# Substitutions in a minibinder against a phosphoribosyltransferase domain-containing protein

The target was a phosphoribosyltransferase domain-containing protein from unclassified Acidobacteriota, possibly a single domain of it.

Target sequence: MKRPIHRCRAIGEYDGALRAIVHALKYDGRRSLARPLAARMREQGAAILSGADAVVPVPLHPSRRRERGFDQAYDLARYLGVPVSAALRRVRPTVPQVSLAAARRHGNVRGAFAATRAATALSGKIIVLVDDVRTTGATLDACARALEESGVREVRALTAATVVTRPR

Starting binder sequence: SLEILRREKDKFLKDLGEYIERHSEGIKPLKQIYNFVAGVAPEDFREVVRVWISDLQKRGLDFQASVLKKIFQRAVN

This is the structural model for those sequences.
Amino acid sequence: MKRPIHRCRAIGEYDGALRAIVHALKYDGRRSLARPLAARMREQGAAILSGADAVVPVPLHPSRRRERGFDQAYDLARYLGVPVSAALRRVRPTVPQVSLAAARRHGNVRGAFAATRAATALSGKIIVLVDDVRTTGATLDACARALEESGVREVRALTAATVVTRPR
Amino acid sequence: SLEILRREKDKFLKDLGEYIERHSEGIKPLKQIYNFVAGVAPEDFREVVRVWISDLQKRGLDFQASVLKKIFQRAVN
Repeated sequence: MKRPIHRCRAIGEYDGALRAIVHALKYDGRRSLARPLAARMREQGAAILSGADAVVPVPLHPSRRRERGFDQAYDLARYLGVPVSAALRRVRPTVPQVSLAAARRHGNVRGAFAATRAATALSGKIIVLVDDVRTTGATLDACARALEESGVREVRALTAATVVTRPR
Repeated sequence: SLEILRREKDKFLKDLGEYIERHSEGIKPLKQIYNFVAGVAPEDFREVVRVWISDLQKRGLDFQASVLKKIFQRAVN
């Protein structure tokens, strides 16, 4: 199994101004920032979104959803101009990905996601996973694997930011 | 109105762009903000800029925050 995600793109690195917007959305409850952030995602990710049948937000852990009162990946997805499918659910808690070493992050999220009944409509379709930040790609890979049995034709990914780990 | 917000955004970008072109010290965060705001719809522009002013202040980048705040205030009056 090798490449569960065919193409992946982010607006840019998770630093500076992009980090500030993403942080305000995630941790300061500024939900209105989803629209301008998604507009940039739509512009920079046009090639990823082209020809896609649905966008699938990466589900937020239920305890985080209760704490925040909203799901930022869903808020981003709804502005991308492609129908949103709630095809994934989170099935168990995972630790925050930014707090783990890259290798352990991948193992930490294995089995954390399952397809929902909505995923049955995705057979033969091109879908785009949507999340706010990509670190190692472990979360996106786990999501793509959870949709594997639904018979999707192609899985792509689009995030607002990516964390770049420099050697040393 | 939307026309007013568009005019404010355009003035903000013009003034910030001129500042960036004329200065060499401490402008990297301002360039990043410029590039992001250029792709933001006029109705979202004010909130995005306010988030960055606050973030720069929290990070101790008070000079950059002051520059951004003055340009923003002049654009929105």

All structures and binding outcomes described here were predicted by a computational model, and none was measured.

## 1. E43R

E43R, in the binder's third helix, was predicted to bind far better than the starting design and became the parent sequence. The glutamate had only grazed target R35, whereas the arginine packed against it. Two nearby positive charges should repel, so charge does not readily explain the gain. The longer side chain may have offered useful packing.

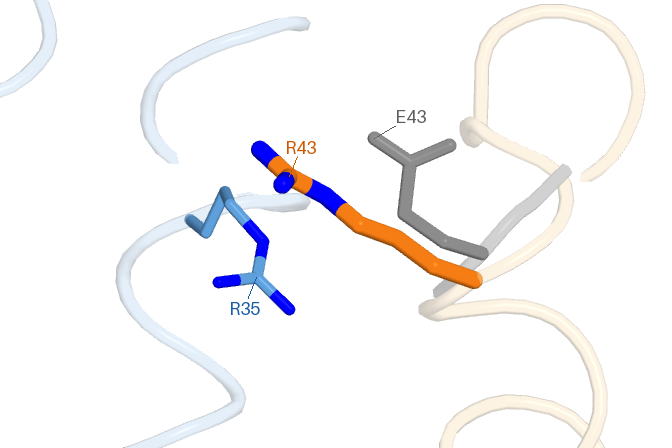
E43R beside target R35, with the old side chain in gray, the new one in orange and target residues in blue. Each close-up shows one of several predicted models, with close polar atoms joined by dashes; the text counts only contacts that most of the models share.

## 2. I33T

I33T, in the binder's second helix, had a strongly negative predicted effect and was dropped. Isoleucine had lightly touched target A17, and threonine made no lasting contact. Binder W52 lost its hydrogen bond to the target A17 backbone and its packing on target I21, while binder D55 gained a salt bridge to target R19. The larger, nonpolar isoleucine may have helped position its neighbors.

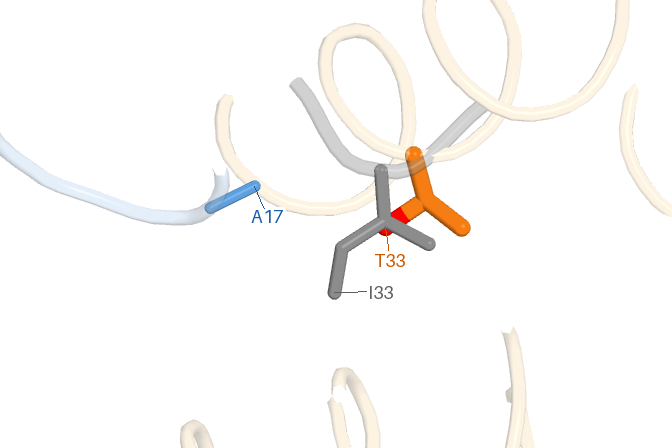
I33T with target A17.

## 3. F36M/R43M

By the model, F36M/R43M was much less likely to bind, and neither substitution was kept. In the binder's second helix, F36 had rested on target L37 and R40, but methionine lay against target L18 instead. M43 preserved the packing on target R35. A flexible chain may have replaced the broad aromatic ring poorly, although the two substitutions could not be judged separately.

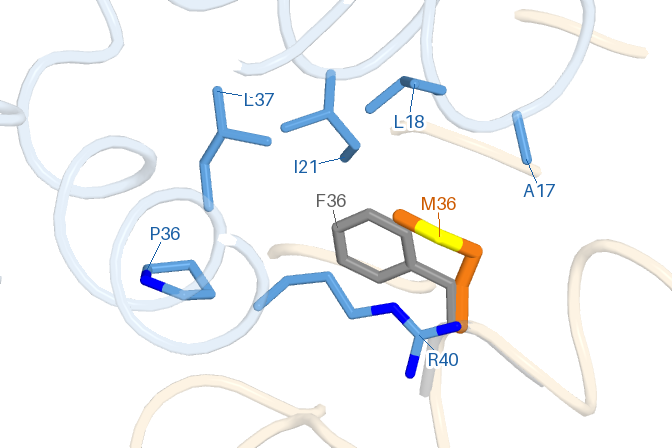
F36M among target A17, L18, I21, P36, L37 and R40.

## 4. V48I/S54E

Predicted binding fell sharply with V48I/S54E, both in the binder's third helix, so the parent sequence stayed. Isoleucine retained valine's packing on target I21 and P36 and also reached L33. Glutamate formed a salt bridge to target R30, where serine had made no stable contact. These apparent gains do not explain the result, a reminder that extra contacts need not mean a better fit.

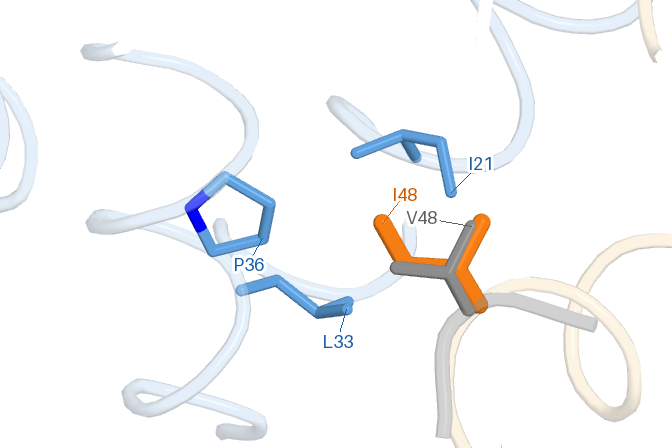
V48I with target I21, L33 and P36.

## 5. N35E/E47G

N35E/E47G was predicted to bind much worse and was set aside. In the binder's second helix, N35 had made a backbone hydrogen bond with target R40, which the glutamate merely brushed. In the third helix, E47 had formed a salt bridge to target R30, hydrogen-bonded to target S32 and packed on target L33. Glycine left only faint contact with R30 and L33. It also tends to destabilize helices, but either substitution could have contributed.

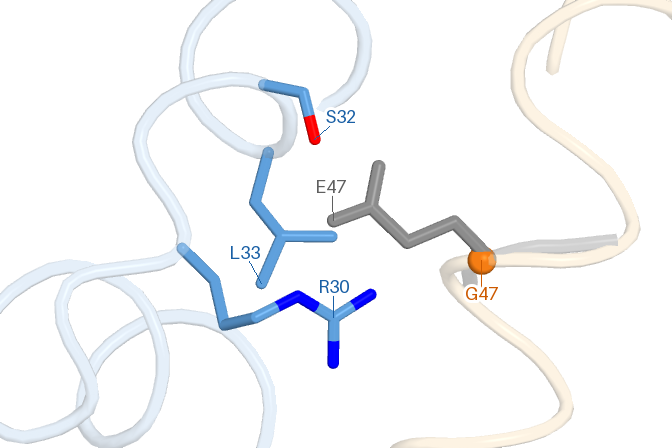
E47G near target R30, S32 and L33.

## 6. D44N

D44N made the binder far less likely to bind, by the model, and was not retained. This third-helix residue still packed on target P36 but lost its salt bridge to target R35. Because asparagine is nearly the same size as aspartate, the comparison suggested that the negative charge itself mattered.

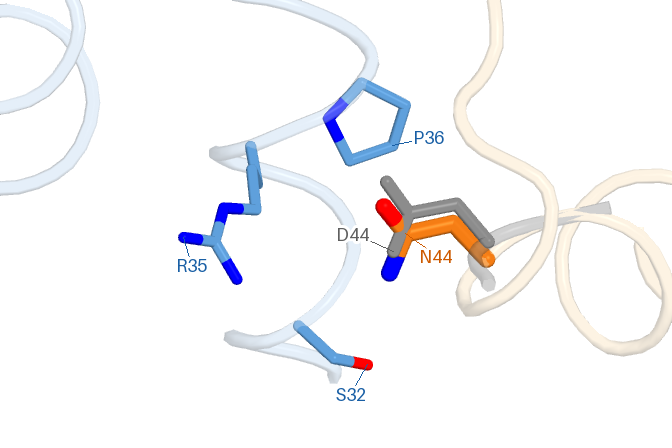
D44N with target S32, R35 and P36.

## 7. Q32N

The predicted effect of Q32N, in the binder's second helix, was strongly negative, leaving the parent sequence unchanged. Glutamine had just reached target G16 and A17, while the shorter asparagine held no consistent contact. Losing such light contacts hardly accounts for so large a drop.

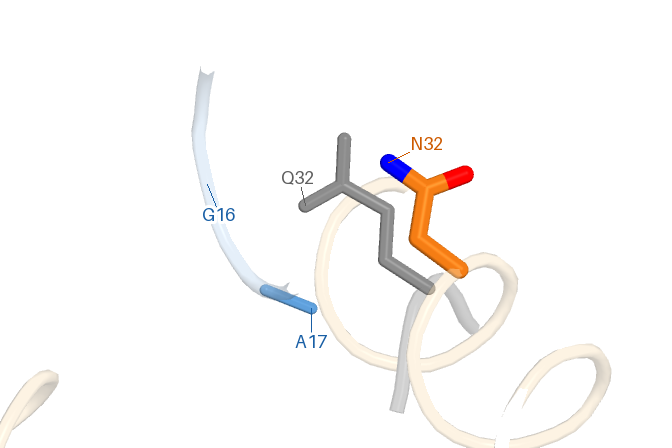
Q32N near target G16 and A17.

## 8. Q32S/R43M

Q32S/R43M was predicted to bind better and became the parent sequence. Where glutamine had only skimmed the target, binder S32 hydrogen-bonded to the backbone of target A17. M43 packed on target R35 without bringing a positive charge next to it. Elsewhere, binder F36 gained contact with target A17 and lost it with L37, and binder K58 formed a salt bridge to target D28.

A small hydroxyl group plausibly suited the close approach to the target backbone, and methionine may have relieved repulsion. Neither substitution was tested alone, so the credit belonged to the pair.

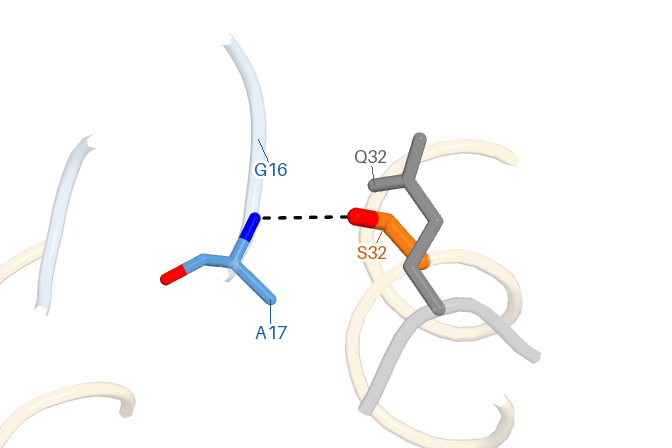
Q32S beside target G16 and A17.

## 9. F36L/D55E

F36L/D55E was predicted to bind far worse and was discarded. Leucine kept the packing on target A17, L18 and I21 and the backbone hydrogen bond with target R40, but no longer packed on R40. In the binder's third helix, E55 lay on target A20 as aspartate had.

Binder I33 gained packing on target A17, and binder V40 on target P36 and R40. However, binder W52 lost its A17 hydrogen bond and I21 contact, and the bridge from binder K58 to target D28 broke. Either substitution might have caused this rearrangement.

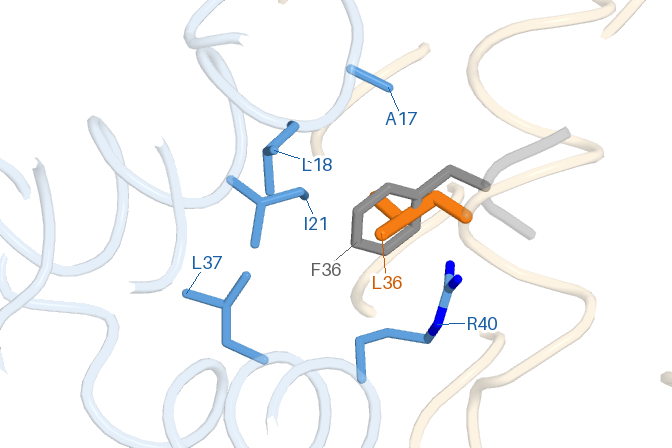
F36L among target A17, L18, I21, L37 and R40.

## 10. V51I/D55E

With V51I/D55E, both in the binder's third helix, the predicted effect was strongly negative, and the parent sequence remained. V51 had nestled against target I21, A24 and L33, and D55 against target A20. The model could not place the variant with confidence, so its contacts could not be interpreted. Each substitution added a carbon, and crowding was one possible cause.

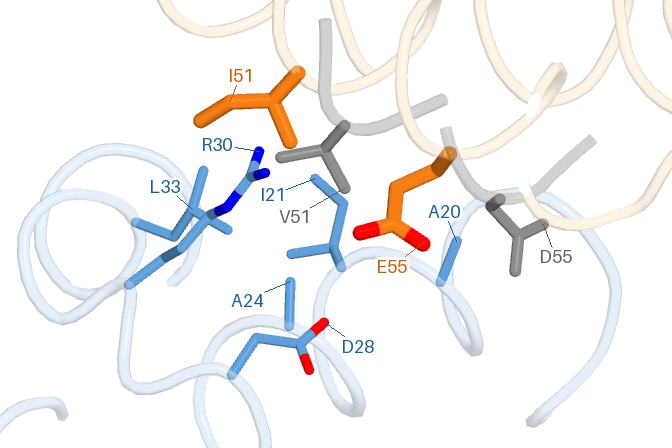
V51I/D55E with target A20, I21, A24, D28, R30 and L33.

## 11. E47R

E47R was much less likely to bind, by the model, and was rejected. The binder adopted a different pose, losing the glutamate's interactions with target R30, S32 and L33. The arginine packed on target A24 and formed a salt bridge to target D28, but lay close to the positive R30. Together with the glycine variant, this suggested that an acid here helped anchor the binder.

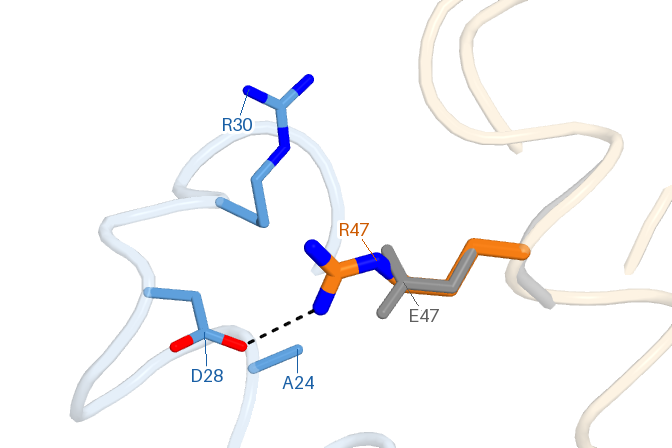
E47R with target A24, D28 and R30, the old binder overlaid on the new pose.

## 12. E47L/K58H

E47L/K58H, both in the binder's third helix, was predicted to bind worse and was not carried forward. The pose again changed. Leucine packed on target R30 but could supply neither the salt bridge to it nor the hydrogen bond to target S32. Histidine, shorter than lysine and usually uncharged, lost the bridge to target D28 and found no stable partner. Either lost charge pair could have mattered.

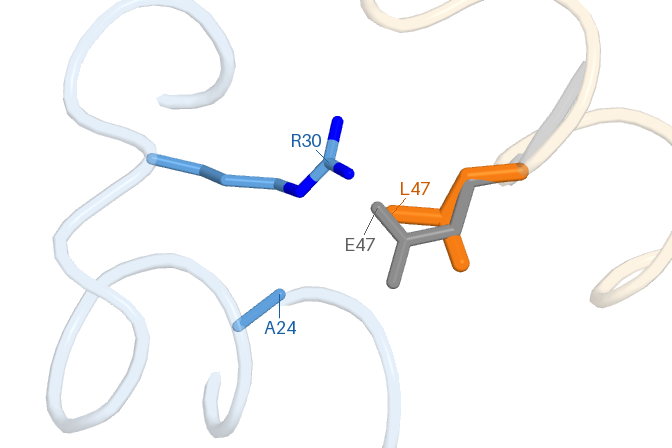
E47L with target A24 and R30, the old binder overlaid on the new pose.

## 13. S32M

Predicted binding was far worse with S32M, so the binder kept its serine. Methionine lost the hydrogen bond to the target A17 backbone and only brushed target D15 and A17. Binder F36 shifted from target A17 and L18 toward L37 and lost its backbone hydrogen bond with R40. Binder V40 and E47 gained packing on target P36 and R30, respectively. Serine's small size and hydroxyl probably both helped, since the larger, polar asparagine had also fared poorly.

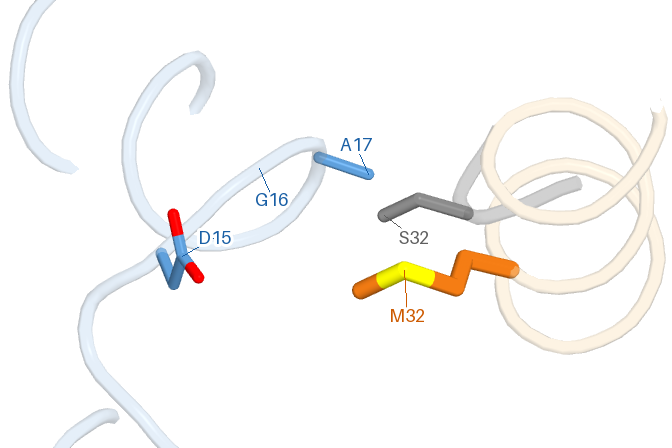
S32M near target D15, G16 and A17.

## 14. A38Q/D55N

The predicted effect of A38Q/D55N was negative, and the parent sequence was retained. Neither alanine nor glutamine at position 38, in the binder's second helix, made lasting contact with the target. N55 packed on target A20 just as aspartate had. The contacts therefore left the decline unexplained.

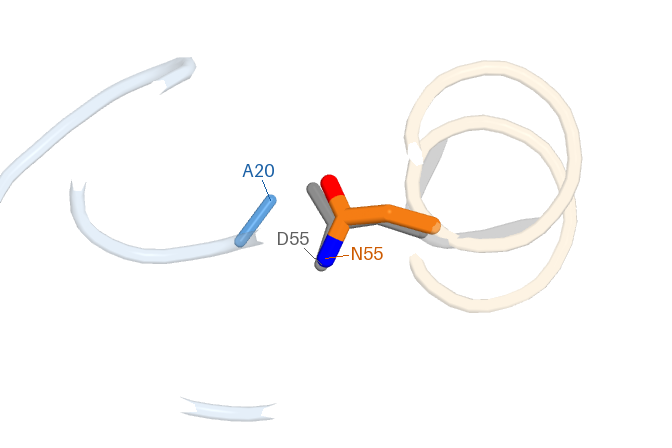
D55N against target A20.

## 15. W52L

By the model, W52L was more likely to bind, and it became the parent sequence. Leucine, in the binder's third helix, preserved the packing on target A17 and I21 but gave up tryptophan's hydrogen bond to the A17 backbone. Binder V48 also lost contact with I21. The hydrogen bond was apparently dispensable, and a smaller hydrophobic side chain may have fitted this patch more comfortably.

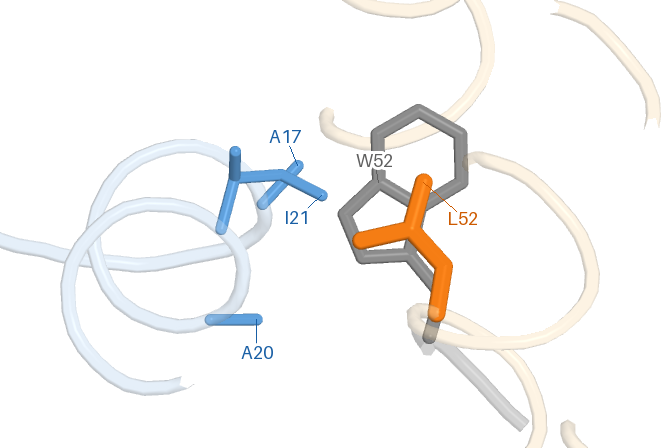
W52L with target A17, A20 and I21.

## 16. A41E

A41E left predicted binding essentially unchanged and was not adopted. The position lay in the loop between the binder's second and third helices, and neither side chain made sustained contact with the target. The added charge probably had no partner within reach.

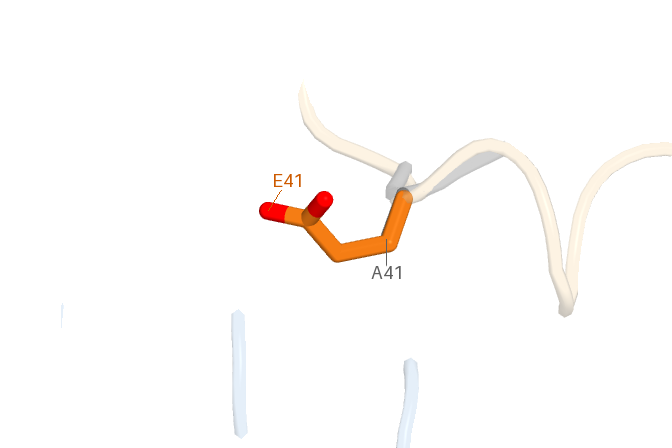
A41E, with no target residue close enough to be drawn.

## What the predictions favored

The best design came from variant 15 and carried Q32S/E43M/W52L relative to the start. It was predicted to bind far better than the starting design, with a confidently modelled interface.

Final binder sequence: SLEILRREKDKFLKDLGEYIERHSEGIKPLKSIYNFVAGVAPMDFREVVRVLISDLQKRGLDFQASVLKKIFQRAVN

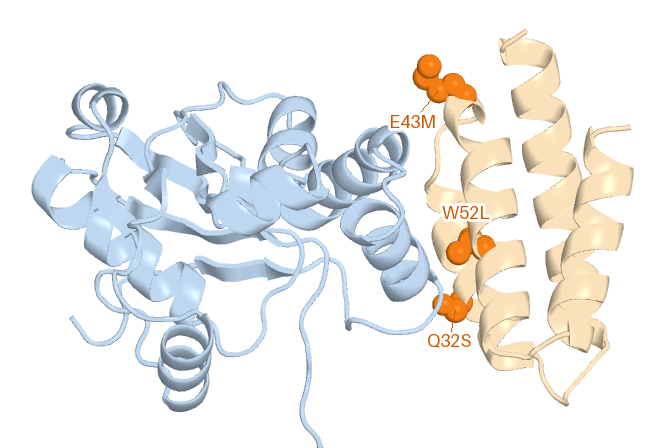
The final complex, with the target in pale blue, the binder in pale orange and side chains that differ from the start as orange spheres.

The predictions favored hydrophobic side chains over the target's helical patch of A17, L18, I21, L33, P36 and L37. Binder F36, V48, V51 and L52 covered this surface, and leucine did better than tryptophan at 52. Variants that replaced F36 or enlarged either valine fared poorly, though each carried another substitution. Binder I33 was also worth keeping despite little direct contact.

Around this patch, the model favored complementary charges: binder D44 with target R35, E47 with target R30 and S32, and, less certainly, K58 with target D28. It preferred a small serine at binder position 32, hydrogen-bonded to the target A17 backbone. Long side chains at 43, arginine or methionine, packed on target R35 in the improved designs, and aspartate remained at 55 against target A20.

The changes to avoid, by these predictions, were neutralizing binder D44, removing or reversing the charge of E47, putting threonine at 33, and placing asparagine or methionine at 32.